# Fitting a nanobody to a CarD-like protein, one side chain at a time

A tyrosine on a helix was the landmark of this binding site, touched by two loops of the starting nanobody. Around it lay nonpolar strand residues, a few charged groups and a proline-containing loop. The target was a CarD-like/TRCF RNAP-interacting domain-containing protein from Bacillota, and the sequence used may be just one domain of it.

Target sequence: MNKPSKSKEEKKDAPQFPTYKGKPLVRCGDVIYYGSMRDKYVIKLEIKSKKRVLDMDVADKVTIQLMYTDPDIRSRKQIVKSSIKDGLYLAMDIADAWLERALAE

Starting nanobody: QVQLQESGGGLVQAGGSLRLSCAAAGRTSSIYTYGWFRQAPGKEREFVGTMSVDALFLYYADSVKGRFIISRDNAKNTVYLQMNSLKPEDTAVYYCAASRSVGKDASYYKYWGQGTQVTVSS

Backbone model:
């Protein structure tokens, strides 16, 4: 029964999601989910347009949706609120504010 | 585990241009975001700009927007800060930073370079 605590060294092969304010950002194509599906709410971000800056495609119009995570809620009723913002950083600031308020209630 | 080395600082006249480089070495696979920060004497460290390796997260402080351009070498592991139309107010030590986190606050960045001095004279 001698199970020493696992070393803090994380496995190098495990995928590591980028984070914002300690919560994961999980990207699938032009959609990014922010937060945890284990919570009552999650944020869905969708990149609606991109602009070319030098040799890079940068997010331009981004839709923010605060959504219930409960799978029993009909899909079109899962959206609590929605907005569109210019750029992914402004969208993330608002997304975090929405998510933090929703999870506090 | 990640080492960052800035270069390209120096003395330049107002209105001039300068390009800073940040070379990353070590476990660079842990890096998602590069940031540029600066600190003038007697002032707090100030956010300059940030870019994720996939370029989706690209953002500049209002004070430098339109004048400074962050780019990345397609060979990767090197990030640049092109500084145009420099003003005396841009005089500072410039720091490269890196993290797995996205953010504008210095606290989100785990790895930091030593800094490179930029001095803009009248």
């Amino acid at each position: 029964m001698n199970k020493p605590s696992k070393s803090k060294e994380e496995k190098k092969d495990a995928p590591q999601f980028p984070t914002y304010k300690g919560k994961p950002l999980v990207r699938c194509g032009d959609v990014i989910y922010y937060g945890s599906m284990r919570d009552k709410y999650v944020i869905k971000l969708e990149i609606k347009s991109k602009k070319r800056v030098l040799d890079m495609d940068v997010a331009d119009k981004v839709t923010i949706q605060l959504m219930y995570t409960d799978p029993d809620i009909r899909s079109r009723k899962q959206i609590v609120k929605s907005s569109i913002k210019d750029g992914l950083y402004l969208a993330m600031d608002i997304a975090d504010a929405w998510l933090e308020r929703a999870l506090a209630e | 585990q990640v080492q960052l080395q800035e270069s390209g600082g120096g003395l330049v006249q107002a209105g001039g241009s300068l390009r800073l480089s940040c070379a990353a070495a070590g476990r660079t696979s842990s890096i998602y975001t590069y940031g540029w920060f600066r600190q003038a004497p007697g002032k707090e460290r100030e956010f300059v700009g940030t870019m994720s390796v996939d370029a989706l997260f690209l953002y500049y402080a209002d004070s430098v927007k339109g004048r400074f351009i962050i780019s990345r070498d397609n060979a990767k592991n090197t990030v640049y800060l092109q500084m145009n139309s420099l003003k005396p107010e841009d005089t500072a030590v410039y720091y490269c930073a890196a993290s797995r986190s996205v953010g504008k606050d210095a606290s989100y960045y785990k790895y930091w370079g030593q800094g490179t001095q930029v001095t803009v004279s009248s």

Every structure and binding effect here was computed rather than measured. Residues are numbered sequentially along each chain, without an antibody numbering scheme.

At the start, the binder's CDR2 lay against the target's strands and the helix bearing that tyrosine, Y89. CDR3 followed the target loop from Q16 to K21 and also reached the helix, while CDR1 touched P18. A script chose replacements in the binder, making each variant from the best design so far, the incumbent.

## 1. V102→L

The predicted binding verdict on V102→L was an improvement. The binder's V102, in CDR3, shared a backbone hydrogen bond with the target's T19 and rested against Y20, L25 and Y89. Leucine kept all of this, and its extra carbon may have filled the hydrophobic space more snugly.

Elsewhere, the binder's G103 gained a backbone hydrogen bond to the target's Y89, framework residue S71 met the target's M56, and S101 lost its hydrogen bond to T19. This variant became the incumbent.

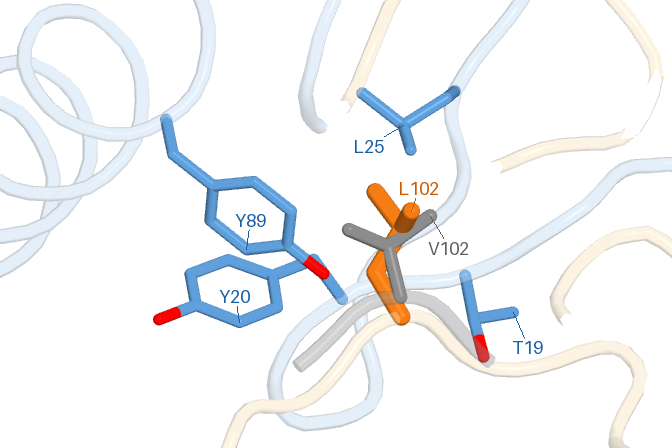
V102→L beside the target's T19, Y20, L25 and Y89, with the old side chain in gray, the new one in orange and target residues in blue. The close-ups each come from a single predicted structure, whose polar contacts are dashed; the text counts only contacts that most of the models share.

## 2. Y59→W + R100→Q

Binding-wise, the Y59→W + R100→Q variant was predicted to be severely impaired. In CDR2, tryptophan leaned on the target's Y89 as tyrosine had. In CDR3, arginine had lain against the target's F17, whereas glutamine touched P15 and hydrogen-bonded to the F17 backbone.

Those contacts hardly explained so large a drop. The bulkier ring or the lost positive charge could have been responsible, and neither replacement was kept.

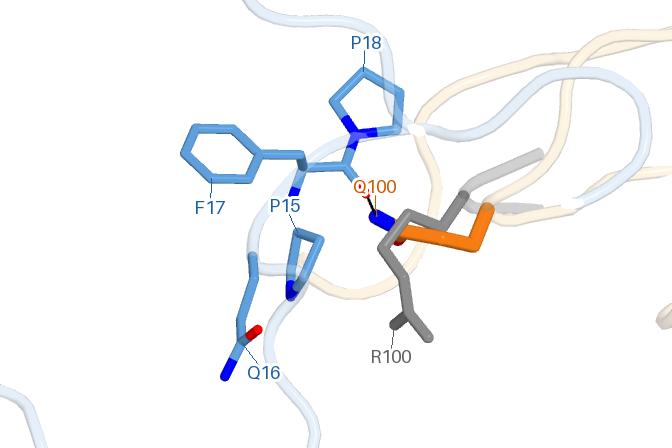
R100→Q with the target's P15, Q16, F17 and P18.

## 3. Y32→E + S101→T

Here was the deal with Y32→E + S101→T: the variant was expected to bind far worse. It yielded no reliable pose and was dropped. In the incumbent, Y32 of CDR1 rested on the target's P18, and S101 of CDR3 only grazed T19.

Aromatic rings pair well with proline, and a charged glutamate offers no comparable face. Threonine also added a branch near the target loop, however, so the blame could not be divided.

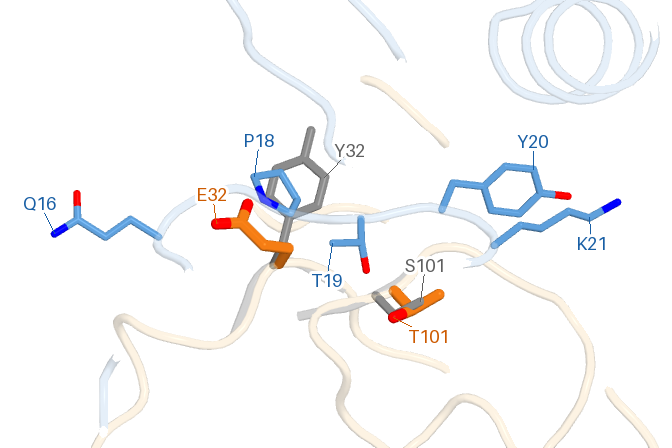
Y32→E + S101→T laid onto the earlier design's pose, near the target's Q16, P18, T19, Y20 and K21.

## 4. F57→E + R100→W

The computed effect of F57→E + R100→W on affinity was strongly detrimental. The binder's F57, in CDR2, had nestled among the target's I32, L88, Y89 and M92, while R100 lay against F17.

The variant put a charge into a hydrophobic patch and swapped a flexible, positive side chain for a broad ring. Either might have upset the interface. No dependable pose emerged, and the incumbent stayed.

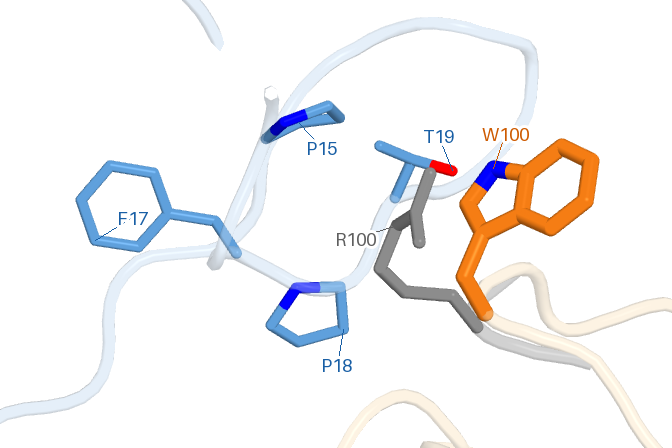
R100→W laid onto the earlier design's pose, beside the target's P15, F17, P18 and T19.

## 5. F57→E

Predicted affinity after F57→E alone was greatly reduced, again without a trustworthy pose. This replacement was therefore enough to do severe damage, leaving the role of R100→W unresolved.

Burying a carboxylate means stripping away its water, and the target's I32, L88 and M92 offer nothing polar in return. That cost, together with the loss of the ring, was the likely cause. F57 stayed.

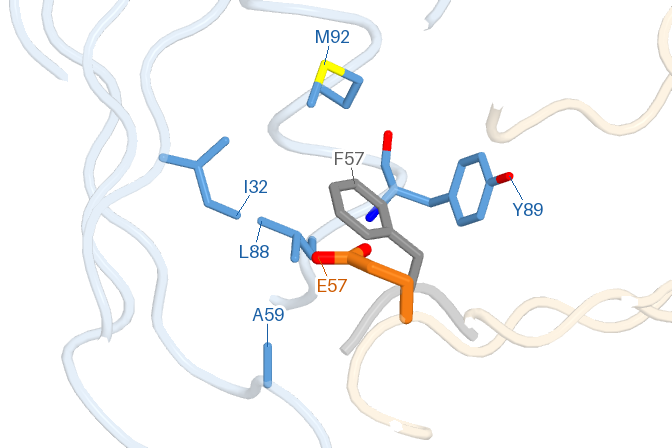
F57→E laid onto the earlier design's pose, among the target's I32, A59, L88, Y89 and M92.

## 6. R27→L + A55→L

Next came R27→L + A55→L, which sharply worsened predicted binding. The binder's R27, in CDR1, had only brushed the target's K12, and A55 in CDR2 sat against the target's M56.

Removing a positive charge near a lysine looks harmless, and leucine usually suits methionine. Perhaps the alanine's space was too tight, or the arginine helped shape CDR1. With no credible pose to inspect, the cause stayed open, and both replacements were discarded.

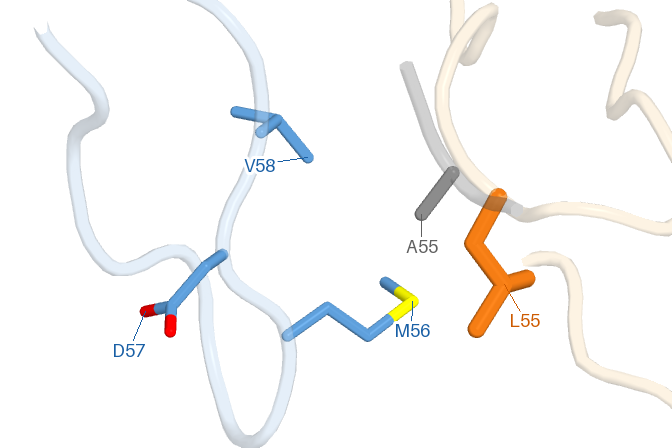
A55→L next to the target's M56, D57 and V58.

## 7. L56→D

The computed verdict on L56→D was much weaker binding. The binder's L56, in CDR2, had packed against the target's R27 and I47. The variant had no convincing pose and was set aside.

An acid near arginine can look attractive, but the binder's D54 already formed a salt bridge with the target's R27 in the starting design. Position 56 probably needed to supply a nonpolar surface for I47 and the arginine's hydrocarbon stem, which a short, charged aspartate could not do.

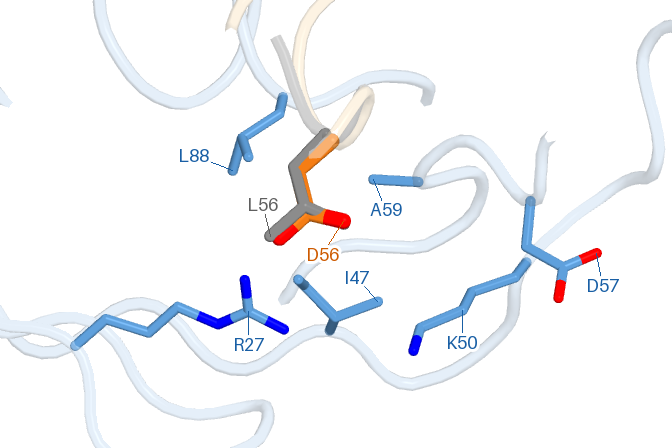
L56→D laid onto the earlier design's pose, with the target's R27, I47, K50, D57, A59 and L88.

## 8. K104→R

In modelled binding, the K104→R variant came out ahead. The CDR3 lysine had lain along the target's Y89 and formed a salt bridge with D93. Arginine did both too, and the binder's L56 picked up a contact with the target's L88.

Arginine's flat guanidinium group can lie against an aromatic ring while donating hydrogen bonds to a carboxylate, which may have suited this pair of helix residues. The new incumbent carried L102 and R104.

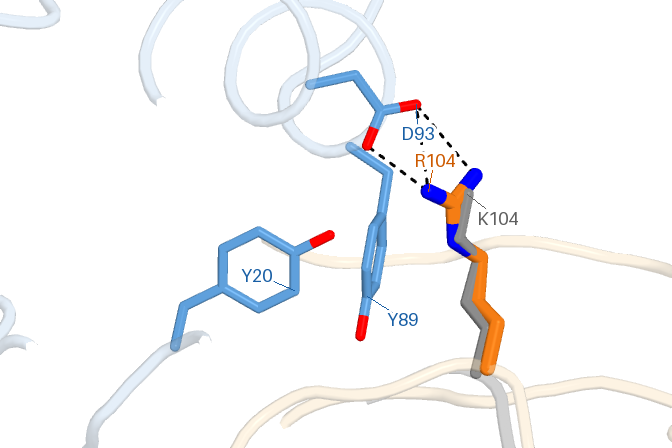
K104→R beside the target's Y20, Y89 and D93.

## 9. L102→V

With the reversion L102→V, the nanobody was expected to bind worse. Valine held the backbone hydrogen bond to the target's T19 and still touched Y20 and Y89, but no longer reached L25. The binder's F57 also lost touch with the target's I32.

The binder's S101 regained its hydrogen bond to T19, apparently too little to compensate. The result agreed with the first variant in favoring the longer leucine, which stayed.

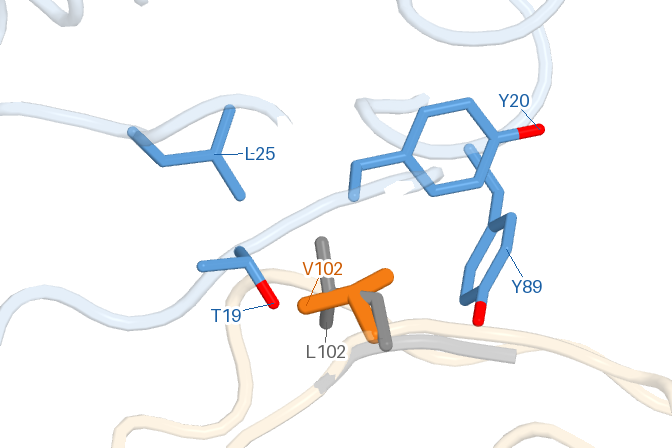
L102→V with the target's T19, Y20, L25 and Y89.

## 10. L56→I + S101→D

The predicted effect of L56→I + S101→D on affinity was beneficial. Isoleucine preserved leucine's contacts with the target's R27, I47 and L88. Where serine had merely skimmed the target's T19, aspartate packed against it and hydrogen-bonded to both its side chain and its backbone.

The binder's R104 also gained a hydrogen bond to the target's Y20, while R100 lost its contact with F17. A carboxylate is a good acceptor for hydroxyl and backbone NH groups, making D101 a plausible source of the gain, but neither replacement was tested alone. Both joined L102 and R104 in the incumbent.

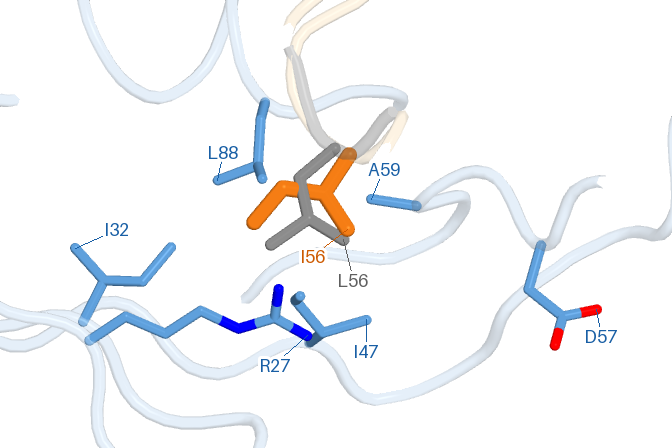
L56→I among the target's R27, I32, I47, D57, A59 and L88.

## 11. G103→W

Computed affinity after G103→W fell steeply. The CDR3 glycine had hydrogen-bonded through its backbone to the target's Y89, and with tryptophan there the complex could not be modelled reliably.

Glycine allows close approach and backbone angles that other residues find difficult. Tryptophan probably crowded the target or reshaped the loop between L102 and R104. Glycine was retained.

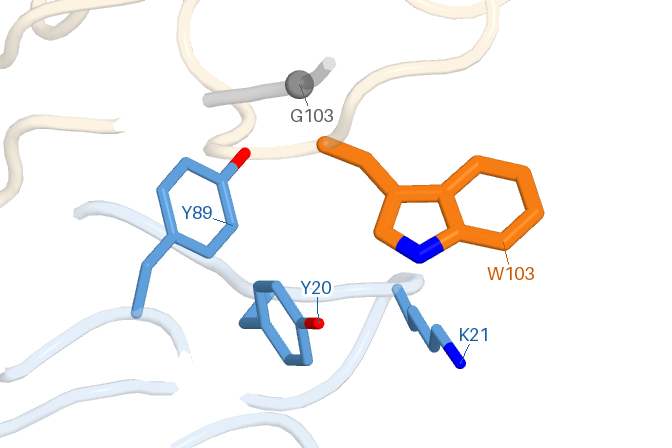
G103→W near the target's Y20, K21 and Y89.

## 12. Y32→N

Consider Y32→N, which was predicted to weaken binding greatly. Asparagine still touched the target's P18, but other contacts shifted. The binder's I56 lost the target's I47, D101 lost its hydrogen bond to the T19 backbone, and L102 lost Y20.

In exchange, the binder's I56 made a backbone hydrogen bond with the target's A59, framework residue I69 met L54, and D101 touched Y20. This spread of changes suggested that the tyrosine ring helped seat the whole nanobody. The incumbent kept Y32.

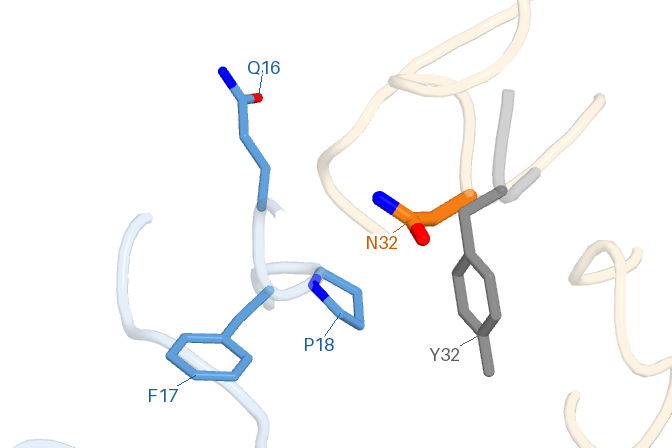
Y32→N beside the target's Q16, F17 and P18.

## 13. Y32→E + L102→F

For Y32→E + L102→F, the modelled verdict was far poorer binding. Glutamate stayed against the target's P18. Phenylalanine kept leucine's contacts with T19, Y20, L25 and Y89 and reached P18 as well.

As with Y32→N, the binder's I56 bonded to the target's A59 backbone and I69 met L54. This time the binder's F57 lost the target's M92. The resemblance pointed toward the missing ring at position 32, though phenylalanine could also have overfilled its space. Neither was adopted.

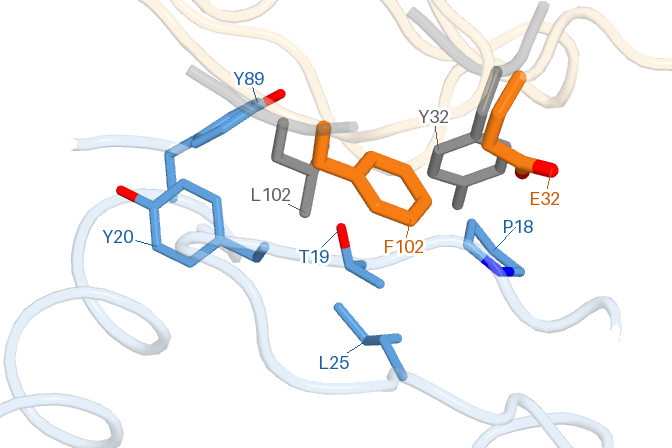
Y32→E + L102→F with the target's P18, T19, Y20, L25 and Y89.

## 14. F57→M + L58→I

As for binding, the F57→M + L58→I variant was predicted to be badly impaired. In CDR2, methionine held on to the target's L88 and Y89 but lost I32 and M92. Isoleucine kept leucine's contact with the target's V58 and added M56.

The binder's M51 lost the target's M56, L102 lost Y89, and the contacts of I56 with A59 and I69 with L54 reappeared. A flexible methionine may have filled the patch less well than a ring, although the neighboring replacement could have contributed. The incumbent stood.

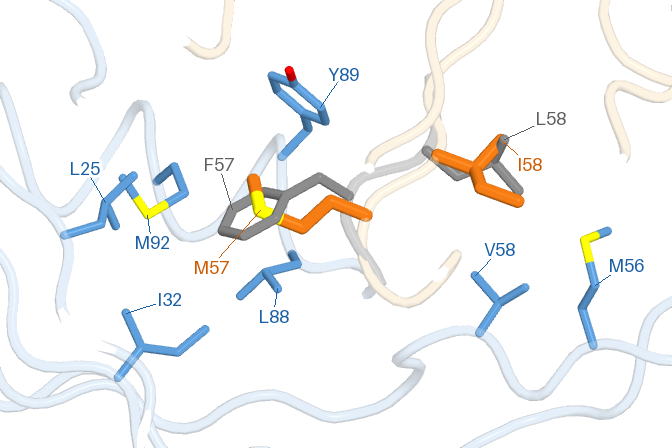
F57→M + L58→I among the target's L25, I32, M56, V58, L88, Y89 and M92.

## 15. Y32→F + Y108→F

The upshot of Y32→F + Y108→F was weaker expected binding. Each replacement removed a hydroxyl group. The binder's F32 still rested on the target's P18, while in CDR3 the faint contact of Y108 with the target's K21 gave way to no steady contact.

The drop was milder than in the variants lacking a ring at position 32, consistent with that ring being useful. The contacts did not reveal which hydroxyl mattered, and both tyrosines stayed.

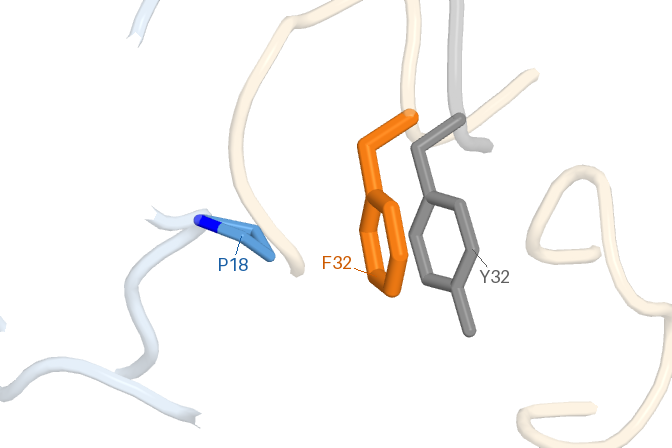
Y32→F against the target's P18.

## 16. R100→L

The expected effect of R100→L on affinity was very harmful. In this incumbent, the binder's arginine lay against the target's Q16 and hydrogen-bonded to it. Leucine lost that hold and only grazed P18.

This stretch of target loop seemed to favor a long side chain with a polar tip. Glutamine and tryptophan had also appeared here in much poorer variants, but always with another replacement, so leucine gave the clearest case for keeping R100.

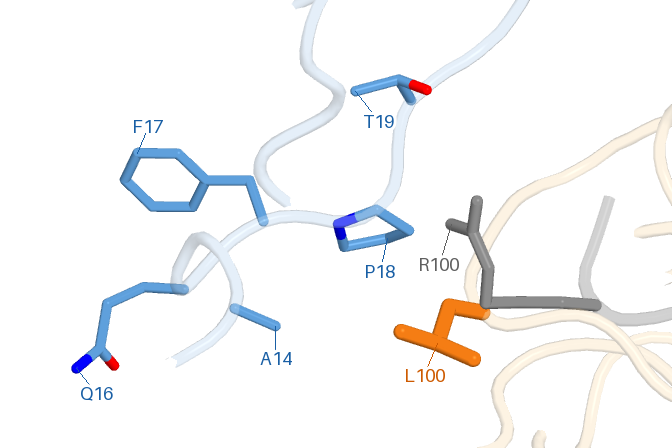
R100→L near the target's A14, Q16, F17, P18 and T19.

## 17. L102→V

Predicted affinity after L102→V, now alongside I56 and D101, was again reduced. This time valine retained all of leucine's partners on the target: T19, Y20, L25 and Y89. The binder's F57, however, traded the target's I32 for L25.

F57 had lost I32 in the earlier reversion too. Leucine may thus have helped both by filling its own space and by keeping the CDR2 ring in position, and it was retained.

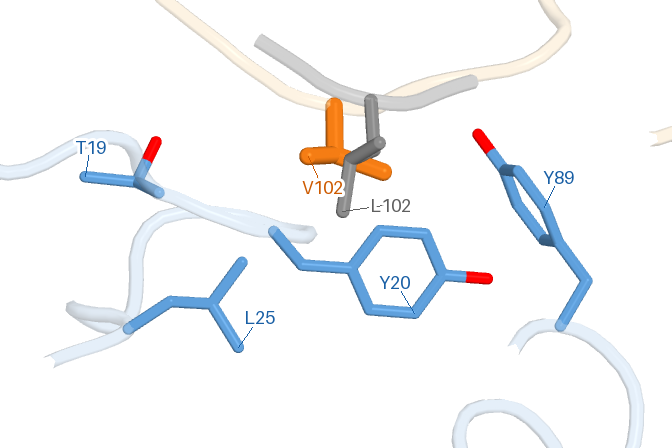
L102→V beside the target's T19, Y20, L25 and Y89.

## What this target wants

The best design overall was variant 10, carrying L56→I + S101→D + V102→L + K104→R. It was predicted to bind far better than the starting nanobody, with a confidently modelled interface.

Final nanobody: QVQLQESGGGLVQAGGSLRLSCAAAGRTSSIYTYGWFRQAPGKEREFVGTMSVDAIFLYYADSVKGRFIISRDNAKNTVYLQMNSLKPEDTAVYYCAASRDLGRDASYYKYWGQGTQVTVSS

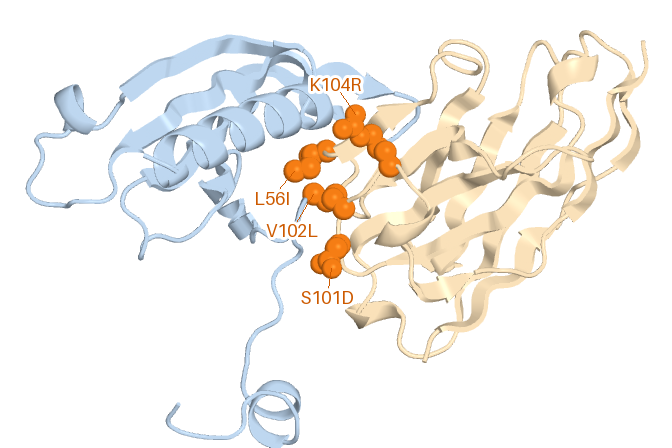
The whole final complex, with the target in pale blue, the binder in pale orange and the side chains that differ from the start as orange spheres.

The predictions favored a hydrophobic center around the target's Y89, built from the binder's phenylalanine at 57 and leucine at 102, with leucine or isoleucine at 56 against I47 and L88. In CDR1 they favored tyrosine at 32, its ring on the target's P18.

Along CDR3, the preferred residues were arginine at 100 for the target's Q16, glycine at 103 for a close backbone approach to Y89, and arginine at 104 for Y89 and D93. Aspartate at 101 suited T19, though its benefit was seen only together with I56.

The predictions argued against acids at binder positions 56 and 57, losing the ring at 32, leucine at 100, shortening 102 to valine and adding bulk at 103. They favored modest refinements that preserved the existing fit of both CDR2 and CDR3.